# A minibinder at the surface of 2-iminobutanoate/2-iminopropanoate deaminase

The target is 2-iminobutanoate/2-iminopropanoate deaminase, an enzyme that hydrolyses reactive imine intermediates of amino acid metabolism. The site is a stretch of helical surface and its adjoining loops, and the binder is an 83-residue protein built mainly of β-strands.

Target sequence: MADSQHDSHLPRTENPATLSKPGGHYSHVAVANGFVFVSGQLPITPQGDKLSEASFEVQAEQVLANVQAALKGAGSSVAQLVQVRVYIVDVEHWMSFNQIYARWAGEARPARAVVPVPQLHYGFRIEVEATALVAAR

Starting binder sequence: MKKGEVLLKKGIIPYTLYELKKGKYVVIARYINKNGKLISIFSATIKTKKFKIEVDEKKEKLYLYDKKTKKLLYETYYYDYNQ

Computed backbone of the complex, before any changes:
């Protein structure tokens, strides 16, 4: 039924149950043409708690956990990442982010940008969006 | 911020406990295999800092219990993120 309602050029969108509800007019995940697009993840727990007053380390770990949950929900994984875009408030966090990120990414070496920005929603210190391949069966 | 770990045959599960505010905490746990690779990351919001992590290594499943009441607070597969 769901497959028959779509012609093949429309994206499939998903909101995995392991993430909080999207905070606006978007989906956590869109899938099209063998690619998974993960919307910018914020330091929000699965229960909807905003970690804006937590340390940068805690916020980064929560964001990366959210990206990984989104990838899994879409049939993908960290190993299948193509591109990662990271937005941080205060460039001084770049080094600590790199350490956390390297441990999380492991052998995955996707295209990546880390961009300092003036502010993020709710006073968050980090946001991450990603693109990945859908896992082959 | 408090840290701990659970030792496994096939790896370790280090974790960090963060206090968001009085009576509300976040546990962030990771599974790192015996080769030192980070396999998965989990987080759970709980209302107590007195918790216990238990693992079923055969099922690769992690449980978070209230230490006093034994109530289940959170559960997840800690290997599923990469499968």
């Amino acid at each position: 039924m769901a497959d028959s309602q779509h012609d093949s050029h429309l994206p499939r969108t998903e909101n995995p149950a392991t993430l909080s509800k999207p905070g606006g007019h978007y989906s956590h995940v869109a899938v099209a043409n063998g690619f998974v697009f993960v919307s910018g993840q914020l330091p929000i727990t699965p229960q909807g708690d905003k970690l804006s007053e937590a340390s940068f380390e805690v916020q980064a770990e929560q964001v990366l956990a959210n990206v990984q949950a989104a990838l899994k929900g879409a049939g993908s994984s960290v190993a299948q990442l193509v591109q990662v875009r990271v937005y941080i408030v205060d460039v001084e966090h770049w080094m600590s982010f790199n350490q956390i990120y390297a441990r999380w990414a492991g052998e995955a070496r996707p295209a990546r940008a880390v961009v300092p920005v003036p502010q993020l929603h709710y006073g968050f210190r980090i946001e991450v969006e990603a693109t990945a391949l859908v896992a082959a069966r | 911020m408090k840290k701990g770990e659970v030792l496994l045959k096939k790896g370790i599960i280090p974790y960090t406990l963060y206090e968001l505010k009085k009576g509300k905490y976040v546990v962030i746990a990771r599974y790192i295999n015996k080769n030192g690779k980070l396999i998965s990351i989990f987080s759970a919001t709980i209302k107590t800092k007195k918790f216990k992590i238990e693992v079923d290594e055969k099922k690769e499943k992690l449980y978070l219990y209230d230490k006093k009441t034994k109530k289940l607070l959170y559960e997840t597969y800690y290997y599923d993120y990469n499968q």

All structures and changes in binding described here are computed predictions, not laboratory measurements. Each round makes one or more substitutions in the incumbent, the best design so far, and only a variant that ranks higher is carried forward.

## The binder's sheet and the target's helices

Round 1 makes P14→E in binder strand 2. The predicted effect on affinity is strongly detrimental. The proline has no steady contact with the target, and the variant cannot be placed on the site with confidence, so contacts do not explain the loss.

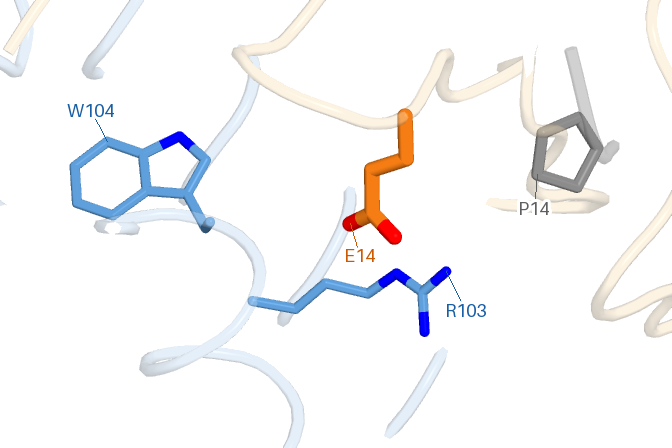
P14→E near target R103 and W104, with the variant laid onto the earlier pose, the old side chain in gray, the new one in orange and target residues in blue. Dashes in these pictures mark polar contacts in a single prediction; a bond that most other predictions lack is treated as absent in the text.

Round 2 pairs P14→E with T76→E in strand 7. Predicted binding with this pair worsens sharply. Neither original residue holds on to the target, and again no reliable complex emerges. The second glutamate does not rescue the first.

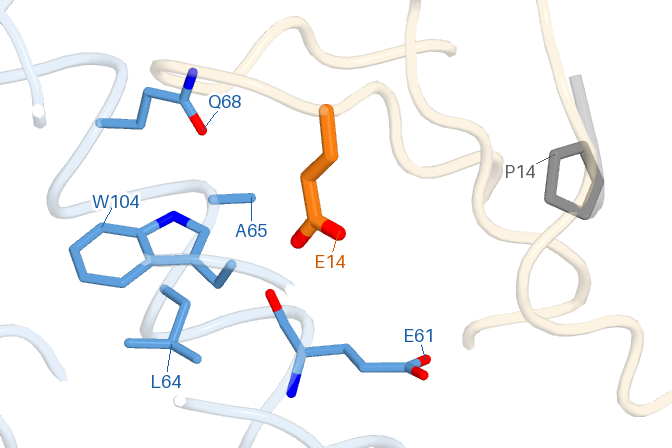
P14→E in the paired variant, laid onto the earlier pose, with target E61, L64, A65, Q68 and W104.

Round 3 combines V26→I in strand 3 with I41→L in strand 4. In this variant, modelled recognition of the target is poorer. In the incumbent, binder V26 rests against target T45, and binder I41 against target A65 and W104. Both substitutions preserve hydrophobicity, but one adds bulk and the other removes the β-branching that suits a strand. Shape may therefore matter, although the variant's pose is uncertain and neither change is isolated.

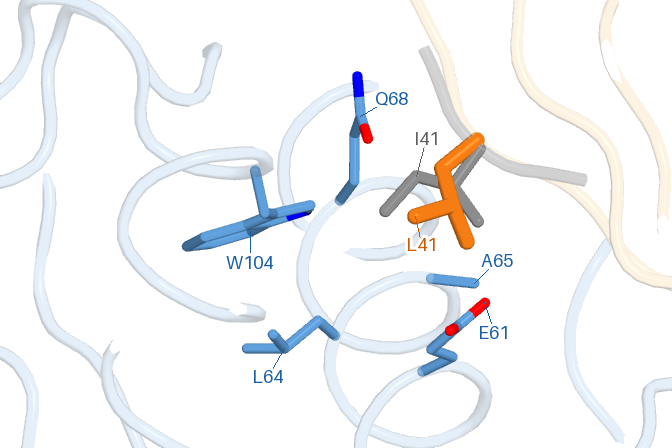
I41→L among target E61, L64, A65, Q68 and W104.

Round 4 makes I28→K in strand 3 and Y81→W in the binder's C-terminal tail. With both in place, computed binding falls steeply. Binder I28 lies against target V58 and E61, whereas binder Y81 only grazes target K72. Lysine might seem a good partner for target E61, but burying its charge in a packed position could cost more than a salt bridge returns. This remains an inference, since there is no dependable pose and the tryptophan may contribute.

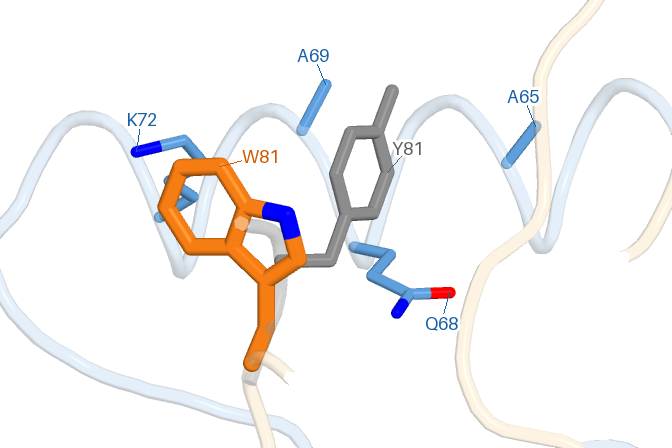
Y81→W, with the variant laid onto the earlier pose, near target A65, Q68, A69 and K72.

## The rim of the site

Round 5 tries L38→E in a binder loop, which seems to leave predicted affinity intact. The leucine leans on target R103, while the glutamate only brushes target R103 and W104 and forms no salt bridge. Elsewhere, binder I41 gains a backbone hydrogen bond to target Q68, and binder L20 and I28 lose their packing against target D49 and V58, respectively. These shifts may offset one another. The incumbent keeps its leucine.

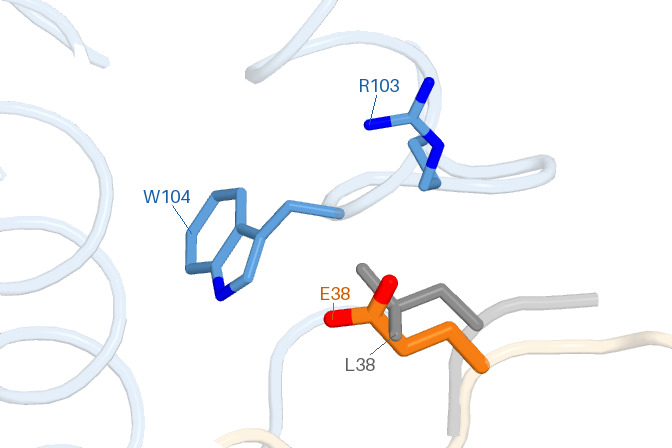
L38→E beside target R103 and W104.

Round 6 makes Y18→W in strand 2. According to the structural model, it decreases binding to the target. The tyrosine sits against target V58. The larger indole may fit that spot poorly, or the hydroxyl may be missed, but the variant's placement is too uncertain to tell.

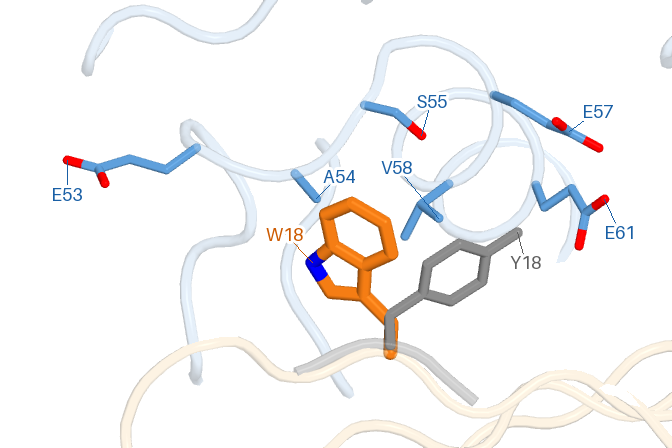
Y18→W near target A54, S55, E57, V58 and E61.

Round 7 makes K24→S in strand 3. No appreciable effect on affinity is expected. The lysine lies along target D49 and forms a salt bridge with it, whereas serine makes no lasting contact. Meanwhile, binder K3 gains a salt bridge to target E57. Either the original pair is worth little, as is common for exposed charges, or the new one compensates. The serine is not retained.

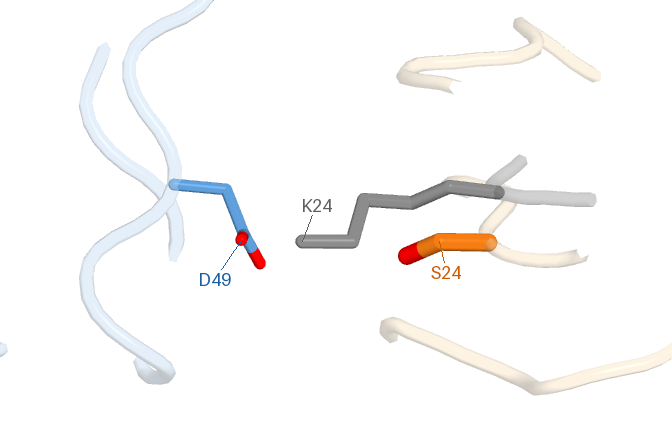
K24→S beside target D49.

## Across the binder's strands

Round 8 combines L20→N, I28→F, K37→N and Y81→L. Binding with this set is predicted to worsen. Binder L20, in strand 2, covers target D49 and L51, and binder I28 meets target V58 and E61; the two loop positions have little or no contact. Making one packing residue polar and enlarging another could spoil the fit, but the model offers no trustworthy complex in which to check.

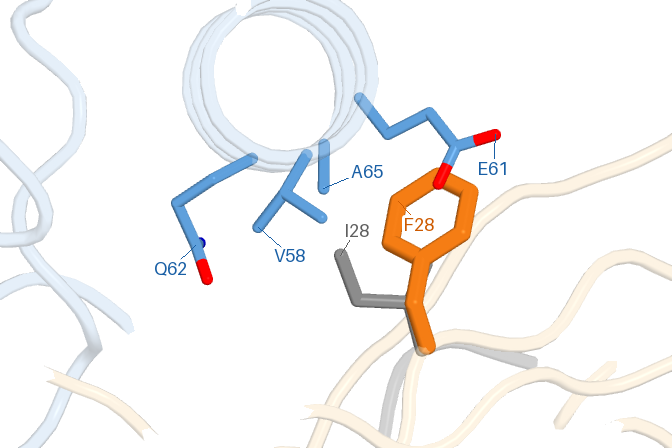
I28→F, with the variant laid onto the earlier pose, among target V58, E61, Q62 and A65.

Round 9 makes V26→S, S43→Y, A44→L and Y81→L. In this variant, predicted recognition is far poorer. Binder S43, in strand 4, hydrogen-bonds to target Q62, and a tyrosine could hardly put its hydroxyl in the same place. Serine at binder position 26 also offers less nonpolar surface to target T45. Binder A44 and Y81 have only glancing contacts to lose. The variant finds no convincing pose, and the blame cannot be divided.

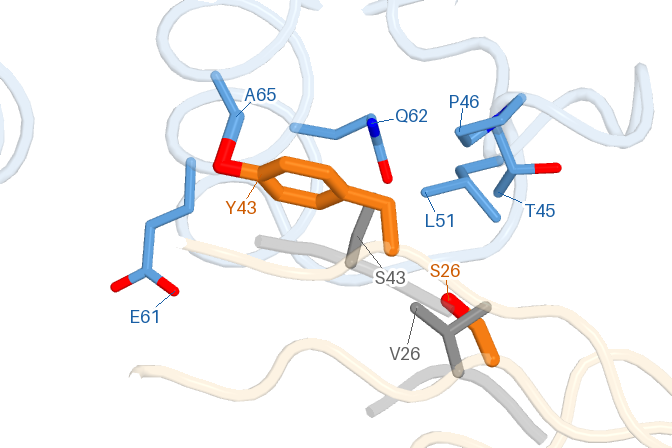
S43→Y and V26→S with target T45, P46, L51, E61, Q62 and A65.

Round 10 pairs I12→V with P14→E, both in strand 2. With these in place, predicted binding rises, and the variant becomes the incumbent. Binder E14 forms a salt bridge with target R103, a partner the proline did not engage, while binder I28 loses its contact with target V58. The new carboxylate may also ease the repulsion between target R103 and nearby binder R30.

The same glutamate fares badly in rounds 1 and 2, so the salt bridge cannot be the whole explanation. Only I12→V separates this design from that of round 1, yet neither residue at binder position 12 steadily contacts the target. Valine may help the strand accommodate the loss of proline, but the contacts do not show how, and it is never tried alone.

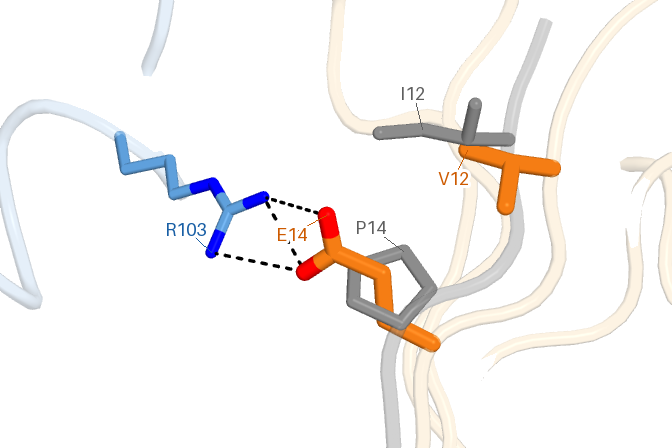
P14→E and I12→V with target R103.

Round 11 makes I28→Y and R30→D in strand 3, which seem to diminish modelled affinity greatly. Both original residues engage target E61, the isoleucine by packing and the arginine through a salt bridge. Aspartate would relieve the repulsion from target R103, but would also set a negative charge against target E61, while tyrosine adds bulk. Either could be harmful; no reliable pose is available to distinguish them.

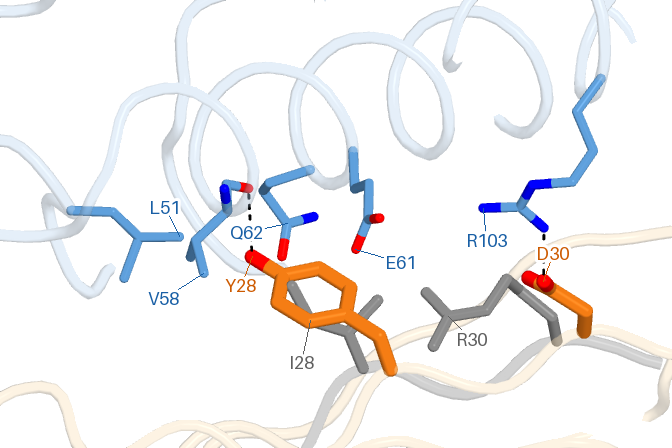
I28→Y and R30→D with target L51, V58, E61, Q62 and R103.

Round 12 makes K61→I in binder strand 6. According to the model, this greatly decreases binding. The lysine has no persistent partner on the target and the variant's position is unresolved, so the contacts give no explanation. An effect on the binder's own fold is possible.

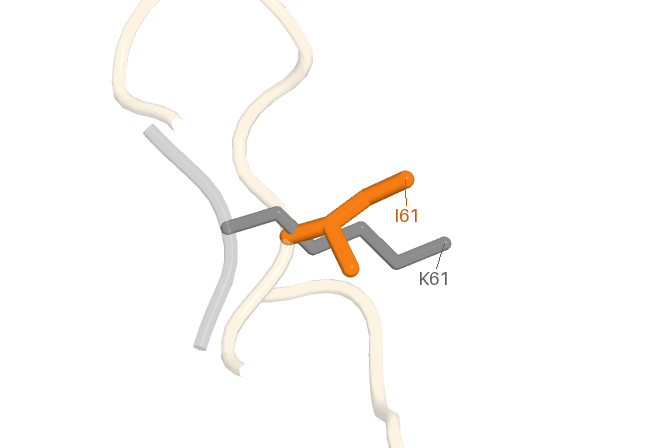
K61→I, with the variant laid onto the earlier pose and no target residue close enough to draw.

## Around target R103 and the binder's tail

Round 13 makes L38→Q. The expected effect on affinity is negligible, and the incumbent stands. Glutamine rests against target R103 as leucine does, suggesting that this contact does not require a purely hydrophobic side chain. Binder K24 gains packing against target D49, and binder I41 exchanges its contact with target W104 for one with target E61.

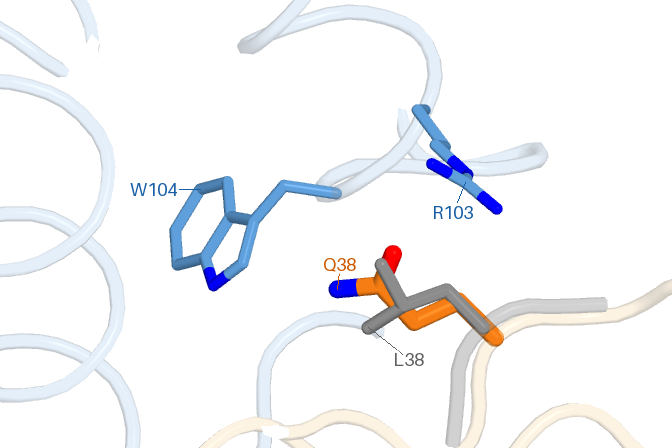
L38→Q beside target R103 and W104.

Round 14 combines E14→I, Y18→V, I32→E and A44→I. Computed binding with these substitutions worsens. Isoleucine at binder position 14 gives up the salt bridge to target R103. The other positions keep their partners: binder V18 still meets target V58, while binder E32 and I44 skim target R103 and Q47, respectively. Binder K24 gains packing against target D49, but binder N82 loses its backbone hydrogen bond to target S77. The lost polar contacts are plausible causes, though no substitution is isolated.

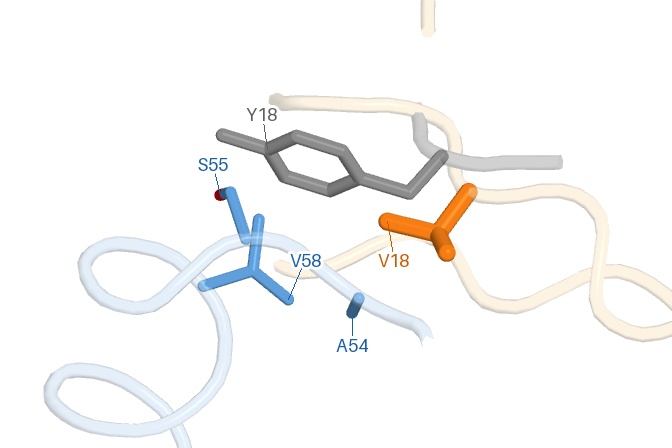
Y18→V near target A54, S55 and V58.

Round 15 pairs E14→Q with Q83→V at the binder's C terminus. In this variant, recognition is predicted to be much poorer. Binder Q14 still reaches target R103, but with a hydrogen bond in place of the salt bridge. Binder Q83 nestles against target V78 and hydrogen-bonds to its backbone; valine, whose side chain cannot form such a bond, keeps neither contact. The link from binder N82 to target S77 also disappears, suggesting that the tail loosens as the charge pair is lost.

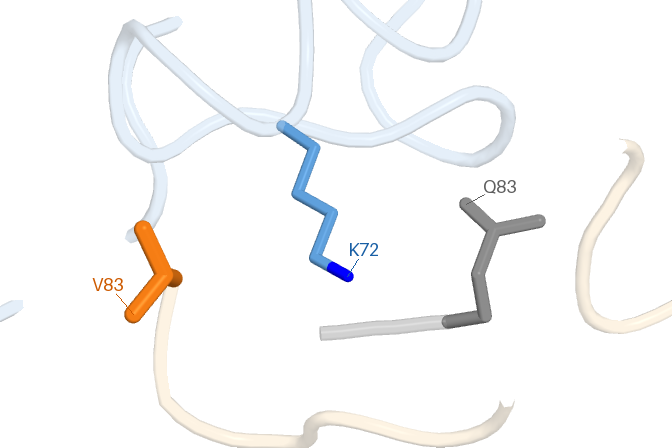
Q83→V near target K72, with the old binder laid onto the new pose.

Round 16 combines K21→S in strand 2 with L38→Q. With both in place, modelled binding stays about level, and neither is kept. Binder position 21 has no steady target contact before or after, and binder Q38 again lies against target R103. As in round 13, binder I41 trades target W104 for target E61.

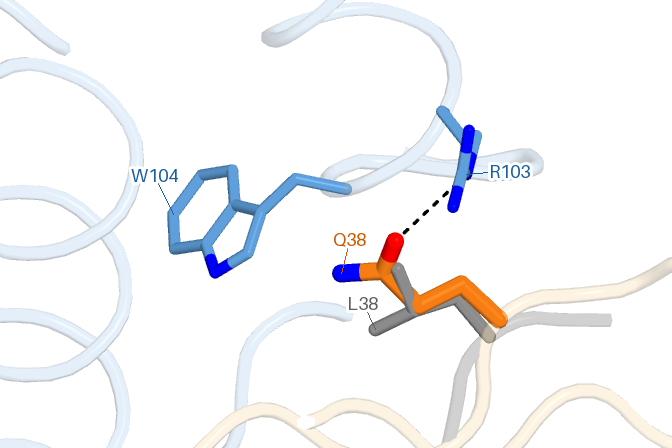
L38→Q in the paired variant, with target R103 and W104.

Round 17 makes I32→V, I41→V, N82→E and Q83→V, which together seem to diminish predicted affinity severely. Binder position 32 remains at the fringe of target R103. Binder V41 keeps target A65, loses target W104 and makes a backbone hydrogen bond to target Q68.

The tail changes more. In the incumbent, binder N82 hydrogen-bonds to target S76 and S77, whereas binder E82 merely brushes target S77 and A79, and binder V83 again lets go of target V78. New packing of binder K24 against target D49 and binder Y79 against target K72 does not compensate. Together with round 15, this points to the tail's amides as anchors, although neither round changes them alone.

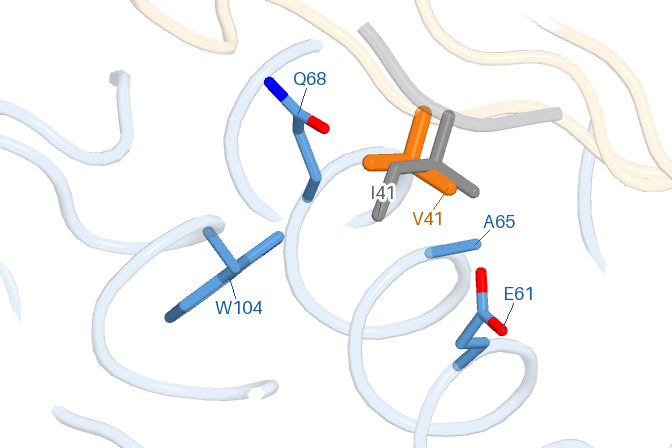
I41→V among target E61, A65, Q68 and W104.

## Strand 4 and the surrounding surface

Round 18 makes A44→V in strand 4. According to the structural model, it increases binding, and the variant becomes the incumbent. Like alanine, valine has only marginal contact with target Q47. Binder I41 shifts from target W104 to target E61, but that also happens without benefit in rounds 13 and 16, so contacts do not explain the gain.

Valine favors β-strand geometry and may steady its neighbors: binder S43, which hydrogen-bonds to target Q62, and binder T45, which hydrogen-bonds to target T45, Q47 and D49. Leucine and the similarly β-branched isoleucine appear at this position only alongside other substitutions, so their poorer outcomes do not test the idea.

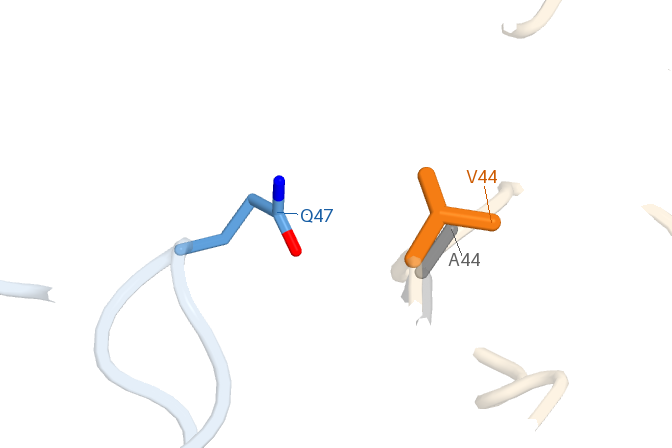
A44→V beside target Q47.

Round 19 combines L7→K in strand 1, N35→K in a loop, T76→E in strand 7 and Y81→K in the tail. The predicted effect on affinity is beneficial, and all four pass into the incumbent. None of these positions steadily contacts the target before or after; the visible gain is a hydrogen bond from binder Q83 to target Q68. The added charges might favor the binder's fold or reposition its tail, but the contacts establish neither, and no single substitution can take the credit.

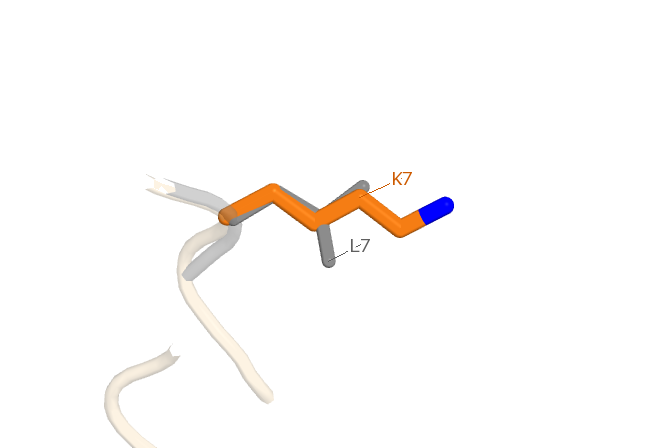
L7→K, with no target residue close enough to draw.

## The interface as a whole

The best design is that of round 19, which is predicted to bind far better than the start. It carries L7→K, I12→V, P14→E, N35→K, A44→V, T76→E and Y81→K.

Final binder sequence: MKKGEVKLKKGVIEYTLYELKKGKYVVIARYINKKGKLISIFSVTIKTKKFKIEVDEKKEKLYLYDKKTKKLLYEEYYYDKNQ

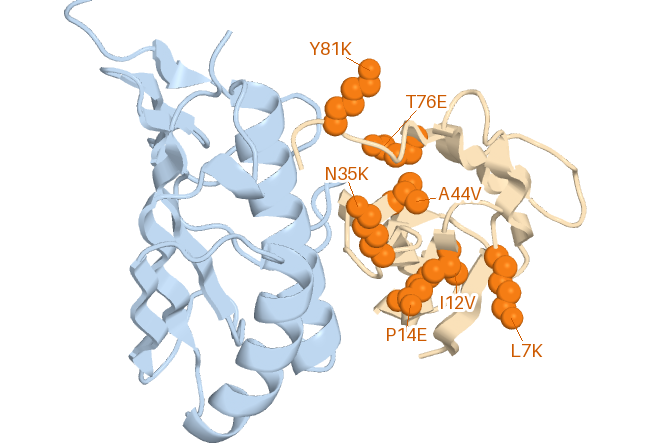
The whole final complex, with the target in pale blue, the binder in pale orange and side chains that differ from the start as orange spheres.

Across the binder's sheet, the predictions favor keeping the original packing residues. Binder Y18 covers target L51, A54 and V58 and hydrogen-bonds to the backbone of target A54. The aliphatic binder residues L20 and V26 meet target D49 and T45, respectively. Binder I28 lies against target E61 and Q62, and binder I41 against target E61 and A65. Strand 4 is best served by small hydroxyl side chains at positions 43 and 45, with valine between them.

Around this center, the predictions favor binder R30 opposite target E61, and binder E14 opposite target R103 provided that binder V12 accompanies it. In the tail they favor amides, with binder N82 at target S77 and binder Q83 at target Q68 and V78. There is more freedom at binder positions 21 and 24, which accept serine, and at 38, which accepts glutamine or glutamate.

The predictions argue against tryptophan at binder position 18 and isoleucine at binder position 61. On the less direct evidence of combined substitutions, they also discourage charged or aromatic residues at binder position 28, an acid at 30, bulk at 43 and valine at 83.